# A helical minibinder against a Shewanella YebG family protein

A phenylalanine on one of the target's helices stood out at this site, ringed in the starting model by isoleucine and phenylalanine side chains from the binder. The target was a YebG family protein from Shewanella, possibly just one domain of it, and much of the surface around that ring was acidic. The binder was a 94-residue minibinder that met it mainly through its second and third helices.

Target sequence: MTFTSKKEADAYDKMLDIADNLIPFIQKAELGIDESLSERLAFYFANNKDELTNLLKGVVQVNSTPTNQTAAKKVTKKAEAAE

Starting binder sequence: SEEEKRRLTAELDRLQVEVSRIATEIMLVAPPPIAEIFEGVRATKNRVANEAKESLEGLEEARDYAARINAKTEKFLPMFKKRAAREAAEANHN

Backbone model:
């Protein structure tokens, strides 16, 4: 397994776990939305977990550099492959 | 060790077929954005399996990944099939 394949494989593995957990979480809110929308939201959030995590922490730096990390730990983001 | 590699390769091949079948079924019934995600899952799983067949450690890692992905993908299939079945029943309304 190459370093790129391992990284991509890990990303999909985690995303599926997150989506699986988010579906019942969203449904628990009883928002009156159909199952299709719940599923799409879960996968959207799972596919964008880094951005969602920053939003939940109250950090809104979508257009800015994430400098509050200070550690230039450049985790290559695959989530932007949605283009 | 040679027998162990053969055993792992056979298990990986079986898991590859199963994951590909499940992902294909999901792509037929899931909304397009989700279908695209599962196409990526299938493509990545195939690449992992193809790259892993060179060493015992690689085979074990790929088998473990394929098994995890198979189990997770299998959980989603009934959910999407349930939706497709409901829509088919509604379309059959007279």
């Amino acid at each position: 397994m190459t370093f790129t394949s391992k990284k991509e494989a890990d990303a999909y593995d985690k995303m599926l776990d997150i989506a699986d957990n988010l579906i019942p979480f969203i449904q628990k809110a009883e928002l009156g939305i159909d199952e299709s929308l719940s599923e799409r939201l879960a996968f959207y959030f799972a596919n964008n977990k880094d951005e969602l995590t920053n939003l939940l922490k109250g950090v809104v730096q979508v257009n800015s550099t994430p400098t509050n990390q200070t550690a230039a730990k450049k985790v290559t983001k695959k989530a932007e492959a949605a283009e | 060790s040679e027998e162990e590699k053969r055993r792992l390769t056979a298990e990986l091949d079986r898991l590859q077929v199963e994951v590909s079948r499940i992902a294909t079924e999901i792509m037929l019934v899931a909304p397009p954005p989700i279908a695209e995600i599962f196409e990526g899952v299938r493509a990545t799983k195939n690449r992992v399996a193809n790259e892993a067949k060179e060493s015992l450690e690689g085979l074990e890692e790929a088998r473990d990944y394929a098994a995890r992905i198979n189990a997770k993908t299998e959980k989603f299939l009934p959910m999407f099939k349930k939706r497709a079945a409901r829509e088919a029943a509604e379309a059959n309304h007279n």

All structures here were predicted, and every shift in binding was a computational model's assessment of them, with nothing measured. A script chose the changes, making each variant from the best design up to that point, called the current lead. All changes were in the binder.

## Around the target's Ile23 and Phe43

The first variant was G40R/M79R. In the starting design, binder Gly40 on helix 2 only grazed target Tyr12, while binder Met79 on helix 3 rested against target Ile23 and Glu39. The pair was predicted to diminish binding and was dropped. The variant could not be placed reliably on the target, so its new contacts were unknown. Arginine might seem a natural partner for an acidic surface, but at position 79 it may have put a charge against the nonpolar Ile23. The added bulk at position 40 could also have contributed.

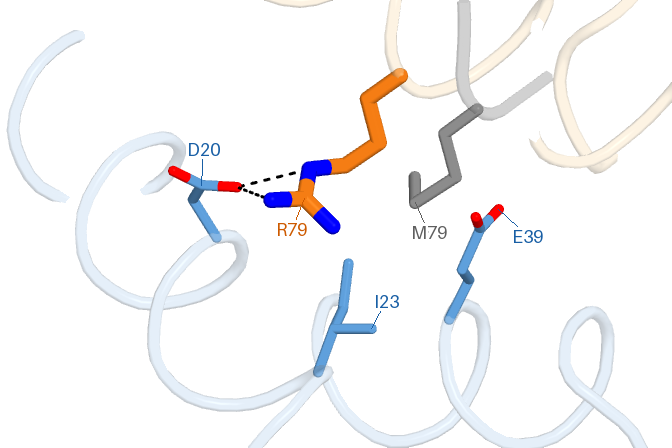
Binder change M79R beside target Asp20, Ile23 and Glu39, with the old side chain in gray, the new one in orange and target residues in blue. Each close-up shows one of several predicted models, with close polar atoms joined by dashes; a bond that most other predictions lack is treated as absent in the text.

Next came I34N/R86H, again on the starting design. Binder Ile34 lay against target Glu39, Arg40 and Phe43, and binder Arg86 just reached target Glu35. The result was a predicted loss, and neither change was kept. No trustworthy pose emerged. A small polar asparagine would plausibly cover the Phe43 ring less well than isoleucine, though the simultaneous loss of a positive charge near Glu35 left the blame unsettled.

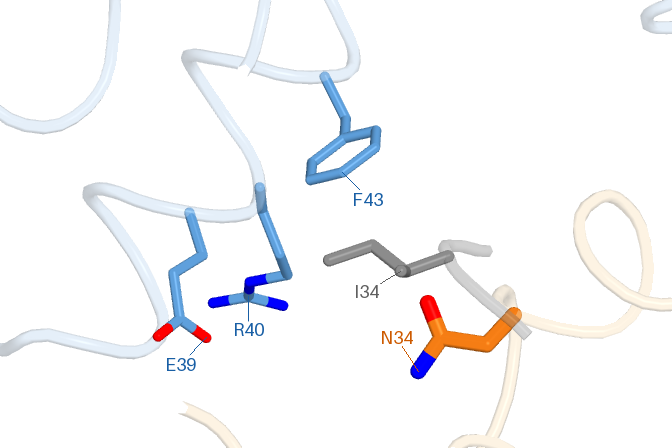
Binder change I34N near target Glu39, Arg40 and Phe43, with the variant laid onto the earlier design's pose.

R68N/F76K altered two residues on helix 3. Binder Arg68 formed a salt bridge with target Asp13, and binder Phe76 sat among target Leu16, Ala19, Asp20 and Phe43. This variant was predicted to bind far worse, leaving the starting design as the current lead. Its placement was too uncertain to read contacts from. It probably paid both for giving up a charge pair and for putting lysine into a largely hydrophobic patch, where a charged group is costly to strip of water, but the two effects were not separated.

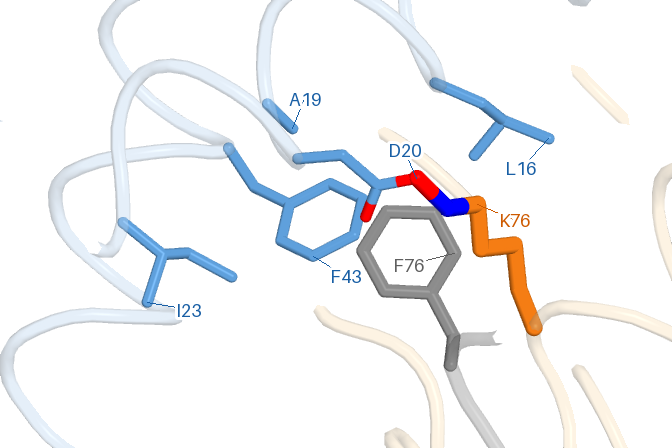
Binder change F76K among target Leu16, Ala19, Asp20, Ile23 and Phe43.

P31S/F76L changed the same Phe76 along with binder Pro31, a loop residue that leaned on target Arg40. The combination was predicted to boost binding and became the current lead. Ser31 kept the Arg40 contact. Leu76 steadily touched only target Asp20 in this model, and binder Met79 lost its contact with target Glu39, so the contacts did not explain the gain. Leucine may have kept the patch nonpolar while fitting more easily, or serine may have relaxed the loop ahead of helix 2. Neither was tested alone.

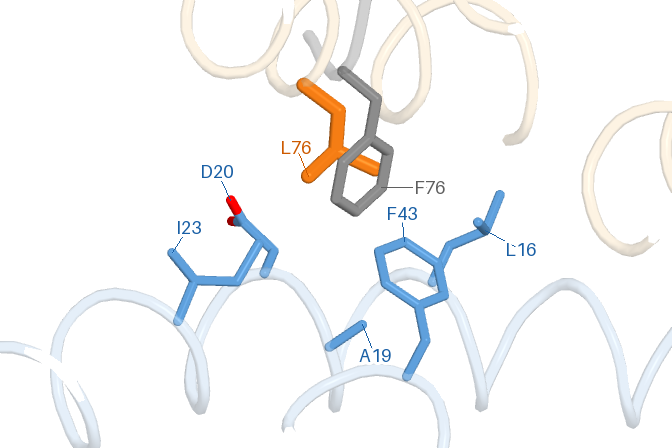
Binder change F76L with target Leu16, Ala19, Asp20, Ile23 and Phe43.

## At the target's N-terminus

E51Y/L76A was made on that new lead. Binder Glu51 on helix 2 hydrogen-bonded to target Ser5 and the backbone of target Thr2, while binder Leu76 touched target Asp20. A large predicted loss followed, and the variant was discarded. With no dependable complex to inspect, the cause could only be inferred. A carboxylate is well suited to accepting hydrogen bonds near the start of a helix, a job tyrosine would struggle to copy, and alanine at position 76 may have left a hollow in the interface.

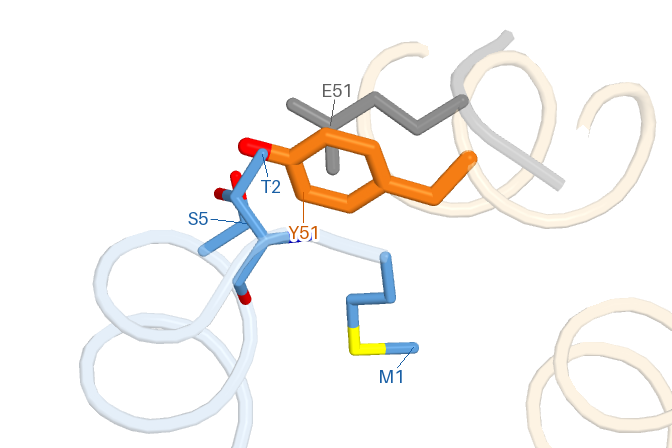
Binder change E51Y near target Met1, Thr2 and Ser5, with the variant superimposed on the earlier design's pose.

G40W/E51Y combined the same replacement of Glu51 with a tryptophan at binder Gly40, the residue that skimmed target Tyr12. It was predicted to diminish binding sharply, so the current lead stood. Again the model found no convincing arrangement. E51Y was common to both large losses, which cast suspicion on it, but each time it had a partner capable of doing harm. Here the bulky indole may have crowded Tyr12.

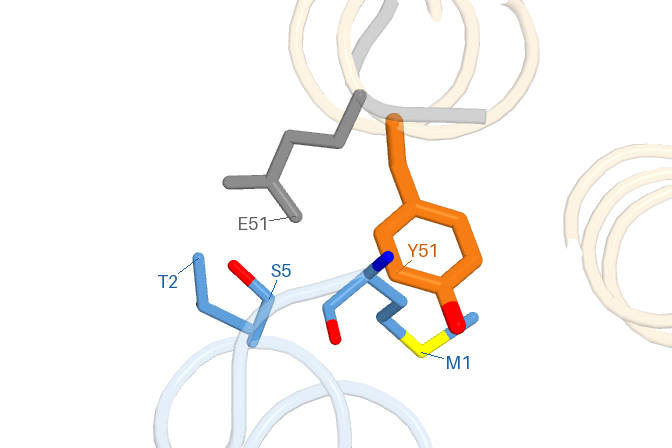
The E51Y change of G40W/E51Y, laid onto the earlier design's pose beside target Met1, Thr2 and Ser5.

## The binder's flanks and the contact with target Ala9

E39R/K45Q involved the binder's own Glu39 and Lys45, both on helix 2 and neither in steady contact with the target. The variant was predicted to bind better, and both changes were carried forward. Arg39 and Gln45 made no lasting contact either. Elsewhere, binder Glu61 reached target Met1 and binder Met79 regained target Glu39, while binder Thr44 lost a hydrogen bond to target Glu8. Together the changes made the binder slightly more positive, which may have suited the acidic site, or they may have adjusted how its helices sat. Any such effect was indirect.

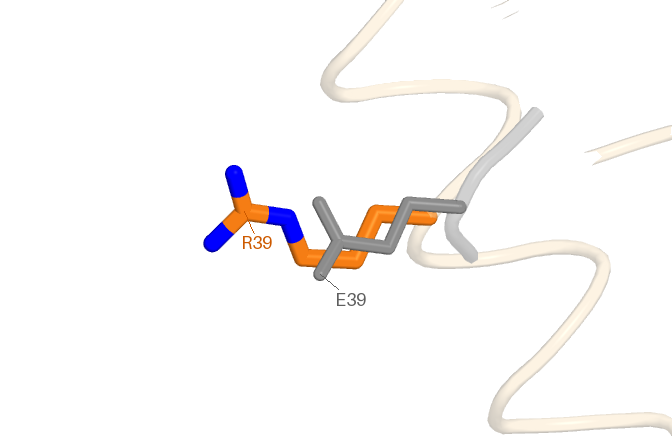
Binder change E39R, with no target residue close enough to be drawn.

In I34V/Y65I, the residues replaced were binder Ile34, against target Glu39, Arg40 and Phe43, and binder Tyr65 on helix 3, against target Ala9. Predicted binding was about the same, and the current lead stayed. Val34 held Arg40 and Phe43 but let go of Glu39, and Ile65 touched target Met1 as well as Ala9. Helix 3 picked up other contacts, including a salt bridge from binder Arg68 to target Asp10, while binder Glu51 lost its bond to the target's Thr2 backbone. Smaller branched side chains seemed tolerable as a pair, perhaps because the gains and losses offset each other.

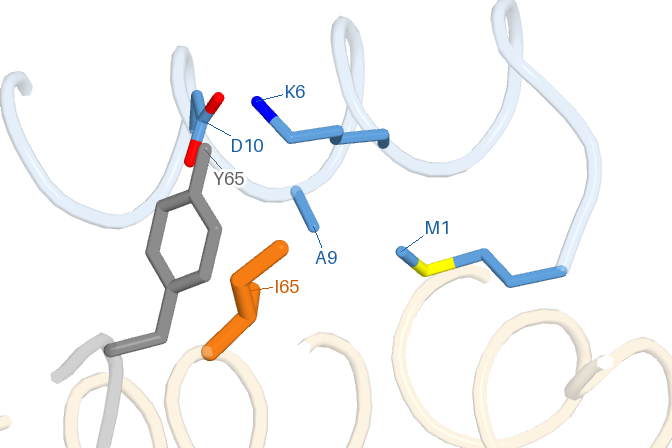
Binder change Y65I with target Met1, Lys6, Ala9 and Asp10.

P78G was a single change in helix 3, where binder Pro78 had no consistent contact with the target. It gave a predicted gain and joined the current lead. Gly78 also stayed off the target, but binder Val41 and Ile69 both came against target Leu16, and binder Thr44 recovered its hydrogen bond to target Glu8. In exchange, binder Glu61 lost its salt bridge to target Lys6, and binder Glu51 and Lys72 lost hydrogen bonds to the target backbone. Proline lacks the amide hydrogen that a regular helix needs and tends to bend it. Removing it may have let helix 3 settle around Leu16, even though glycine is itself a poor helix former.

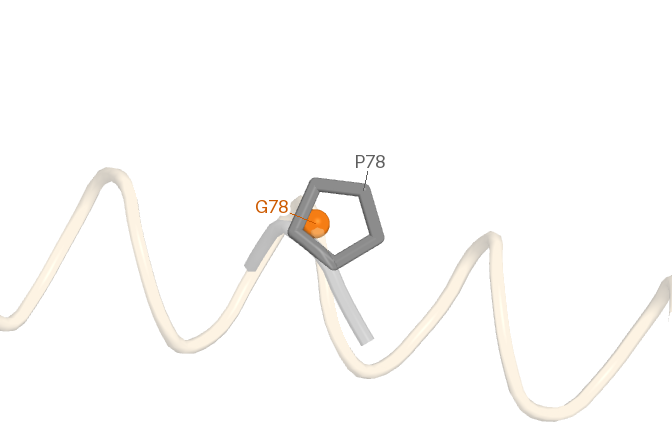
Binder change P78G, with no target residue near enough to appear.

## The target's Glu8, Ala9 and Tyr12

T44V replaced binder Thr44 on helix 2, which nestled against target Glu8, Ala9 and Tyr12 and hydrogen-bonded to Glu8. The prediction hardly moved, so threonine was retained. Valine touched the same residues without the hydrogen bond, and binder Val41 slipped off target Leu16. Valine has nearly the shape of threonine, with a methyl in place of the hydroxyl, which suggested that filling this space mattered more than the polar bond.

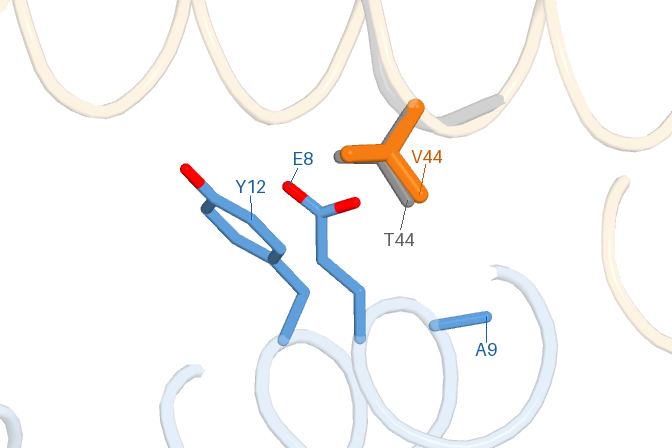
Binder change T44V against target Glu8, Ala9 and Tyr12.

T44V/T73I repeated that swap and added one at binder Thr73, a helix 3 residue that brushed target Leu16. This variant was predicted to bind about as well as the current lead and was not adopted. Val44 behaved as before. Ile73 made firm contact with Leu16, but binder Val41 and Lys72 both lost theirs, so coverage of that leucine seemed merely to have been redistributed. New contacts from binder Glu51 to target Met1 and from binder Glu61 to target Lys6 brought no evident benefit.

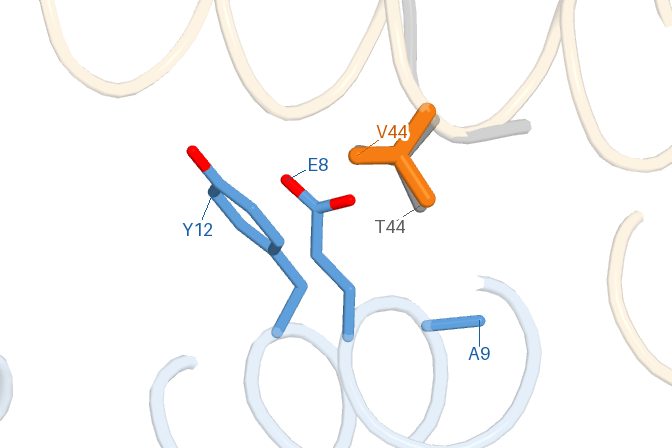
The T44V change of T44V/T73I beside target Glu8, Ala9 and Tyr12.

T24A/T44V paired the Thr44 swap with a change at binder Thr24, which lay on helix 1 without a stable target contact. There was no appreciable predicted gain or loss, and the current lead was kept. Ala24 remained out of the interface, and Val44 again met target Glu8, Ala9 and Tyr12. Since T44V alone had been neutral, the alanine appeared to matter little.

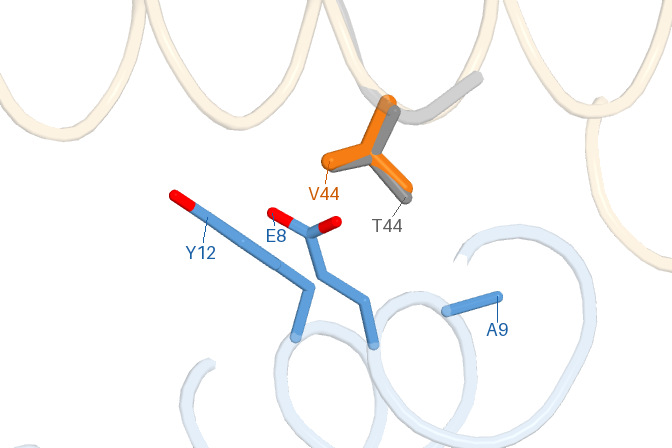
The T44V change of T24A/T44V with target Glu8, Ala9 and Tyr12.

## Along helix 2 and the end of helix 3

V48M/R83Y reached opposite ends of the interface. Binder Val48 touched target Met1, while binder Arg83 lay along target Glu35 and Ser36 and formed a salt bridge with target Glu39. The predicted loss was large, and both changes were dropped. No reliable pose was available. Tyrosine could not have replaced arginine's charge in that acidic corner, which was a plausible cause, although the longer methionine might also have crowded the target's N-terminus.

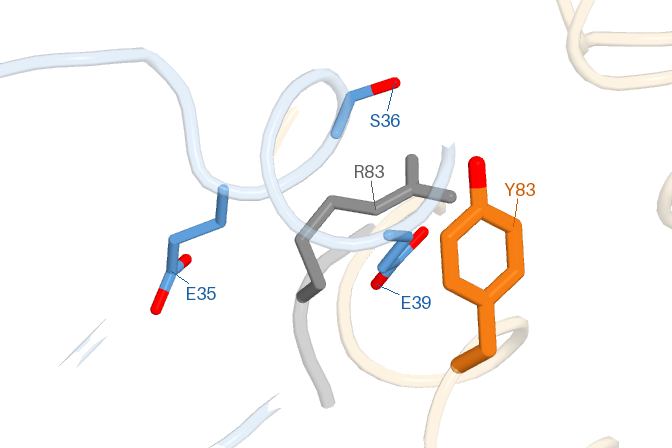
Binder change R83Y near target Glu35, Ser36 and Glu39, with the variant laid onto the earlier design's pose.

G40M changed only binder Gly40, still in glancing contact with target Tyr12. It left predicted binding essentially unchanged, and glycine stayed. Met40 lay against Tyr12, while binder Thr44 lost its hydrogen bond to target Glu8. There was apparently room for a long, flexible side chain here, so the earlier losses involving arginine and tryptophan did not establish a need for glycine.

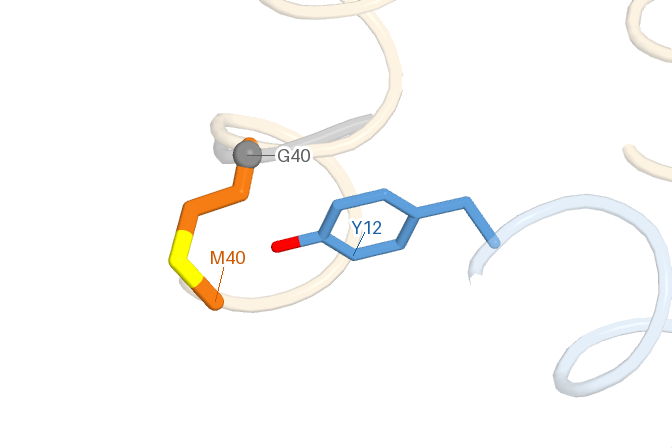
Binder change G40M next to target Tyr12.

T44V/L56G joined the Thr44 swap, at target Glu8, Ala9 and Tyr12, to a change at binder Leu56, a helix 3 residue with no regular target contact. The outcome was predicted to be roughly neutral, and the variant was set aside. Val44 kept those neighbors, and Gly56 gained none. Binder Glu61 recovered its salt bridge to target Lys6, and binder Arg83 lost touch with target Ser36. Leu56 seemed unimportant to the interface, though that said little about its value to the binder's fold.

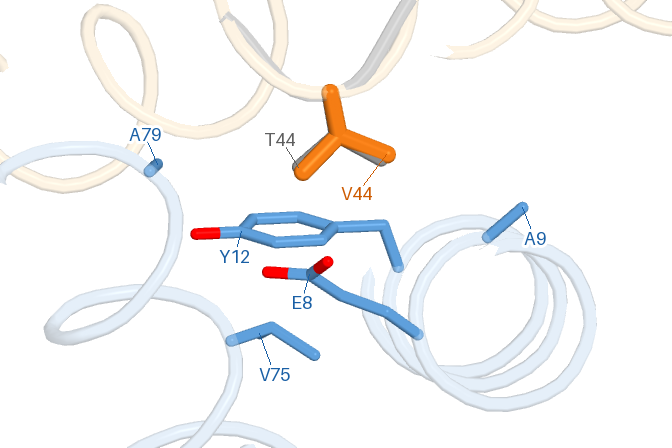
Binder change T44V with target Glu8, Ala9, Tyr12, Val75 and Ala79, the old binder being laid onto the new pose.

I34Y put a tyrosine where binder Ile34 met target Glu39, Arg40 and Phe43. The variant was predicted to bind worse and was not kept. Tyr34 preserved those contacts and even added a hydrogen bond to target Glu39, and binder Glu61 and Arg83 gained contacts too. However, binder Ser31 came away from target Arg40, binder Val41 left target Leu16, and binder Thr44 lost its bond to target Glu8. The larger ring may have nudged helix 2 out of position, costing more than the local bond supplied.

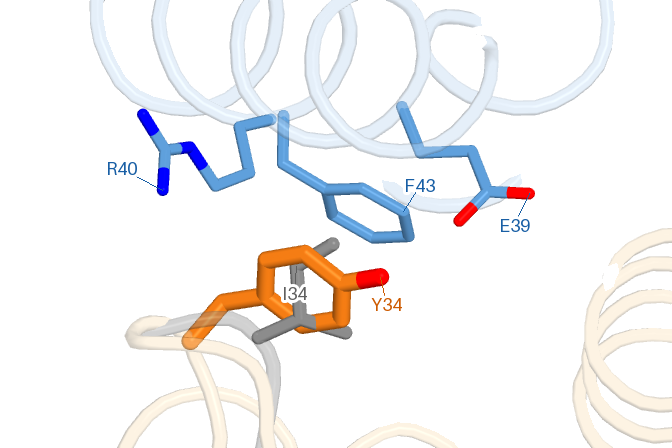
Binder change I34Y against target Glu39, Arg40 and Phe43.

## The whole interface

The best design was the lead established by P78G, carrying P31S/E39R/K45Q/F76L/P78G. It was predicted to bind far better than the start, and its interface was modelled with confidence.

Final binder sequence: SEEEKRRLTAELDRLQVEVSRIATEIMLVASPPIAEIFRGVRATQNRVANEAKESLEGLEEARDYAARINAKTEKLLGMFKKRAAREAAEANHN

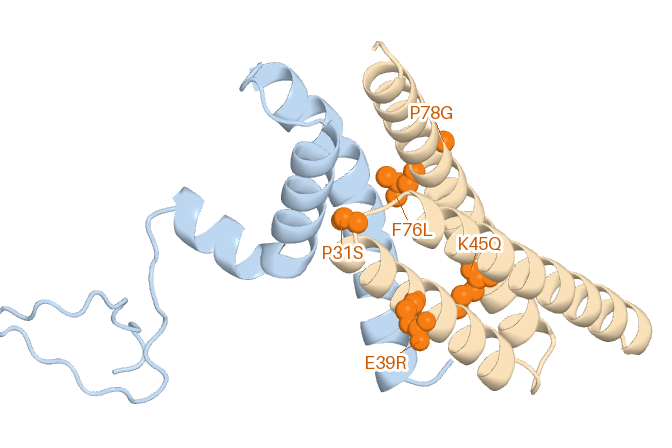
The whole final complex, with the target in pale blue, the binder in pale orange and side chains that differ from the start as orange spheres.

The predictions favored a nonpolar center over target Phe43 and Leu16, supplied by binder Ile34, Ile37, Phe38, Val41, Ile69, Leu76 and Phe80, with Met79 covering target Ile23. Medium-sized aliphatic side chains suited positions 34 and 76, and either threonine or valine fitted at 44.

Around that center, the favored design met the target's acids with positive charges: binder Arg47 with target Glu8, Arg68 with Asp13, Lys72 with Asp13 and Asp17, Lys75 with Asp20, Arg83 with Glu39, and Arg86 with Glu35. Binder Glu51 provided a hydrogen bond to target Ser5. Positions outside the contact surface counted as well, most clearly 78, where glycine was preferred to proline.

The predictions argued directly against tyrosine at 34. With less certainty, because the changes came in pairs, they also disfavored asparagine at 34, lysine or alanine at 76, arginine at 79, arginine or tryptophan at 40, and giving up Glu51, Arg68 or Arg83. An added contact was no guarantee of a predicted gain, particularly when others were lost along the same helices.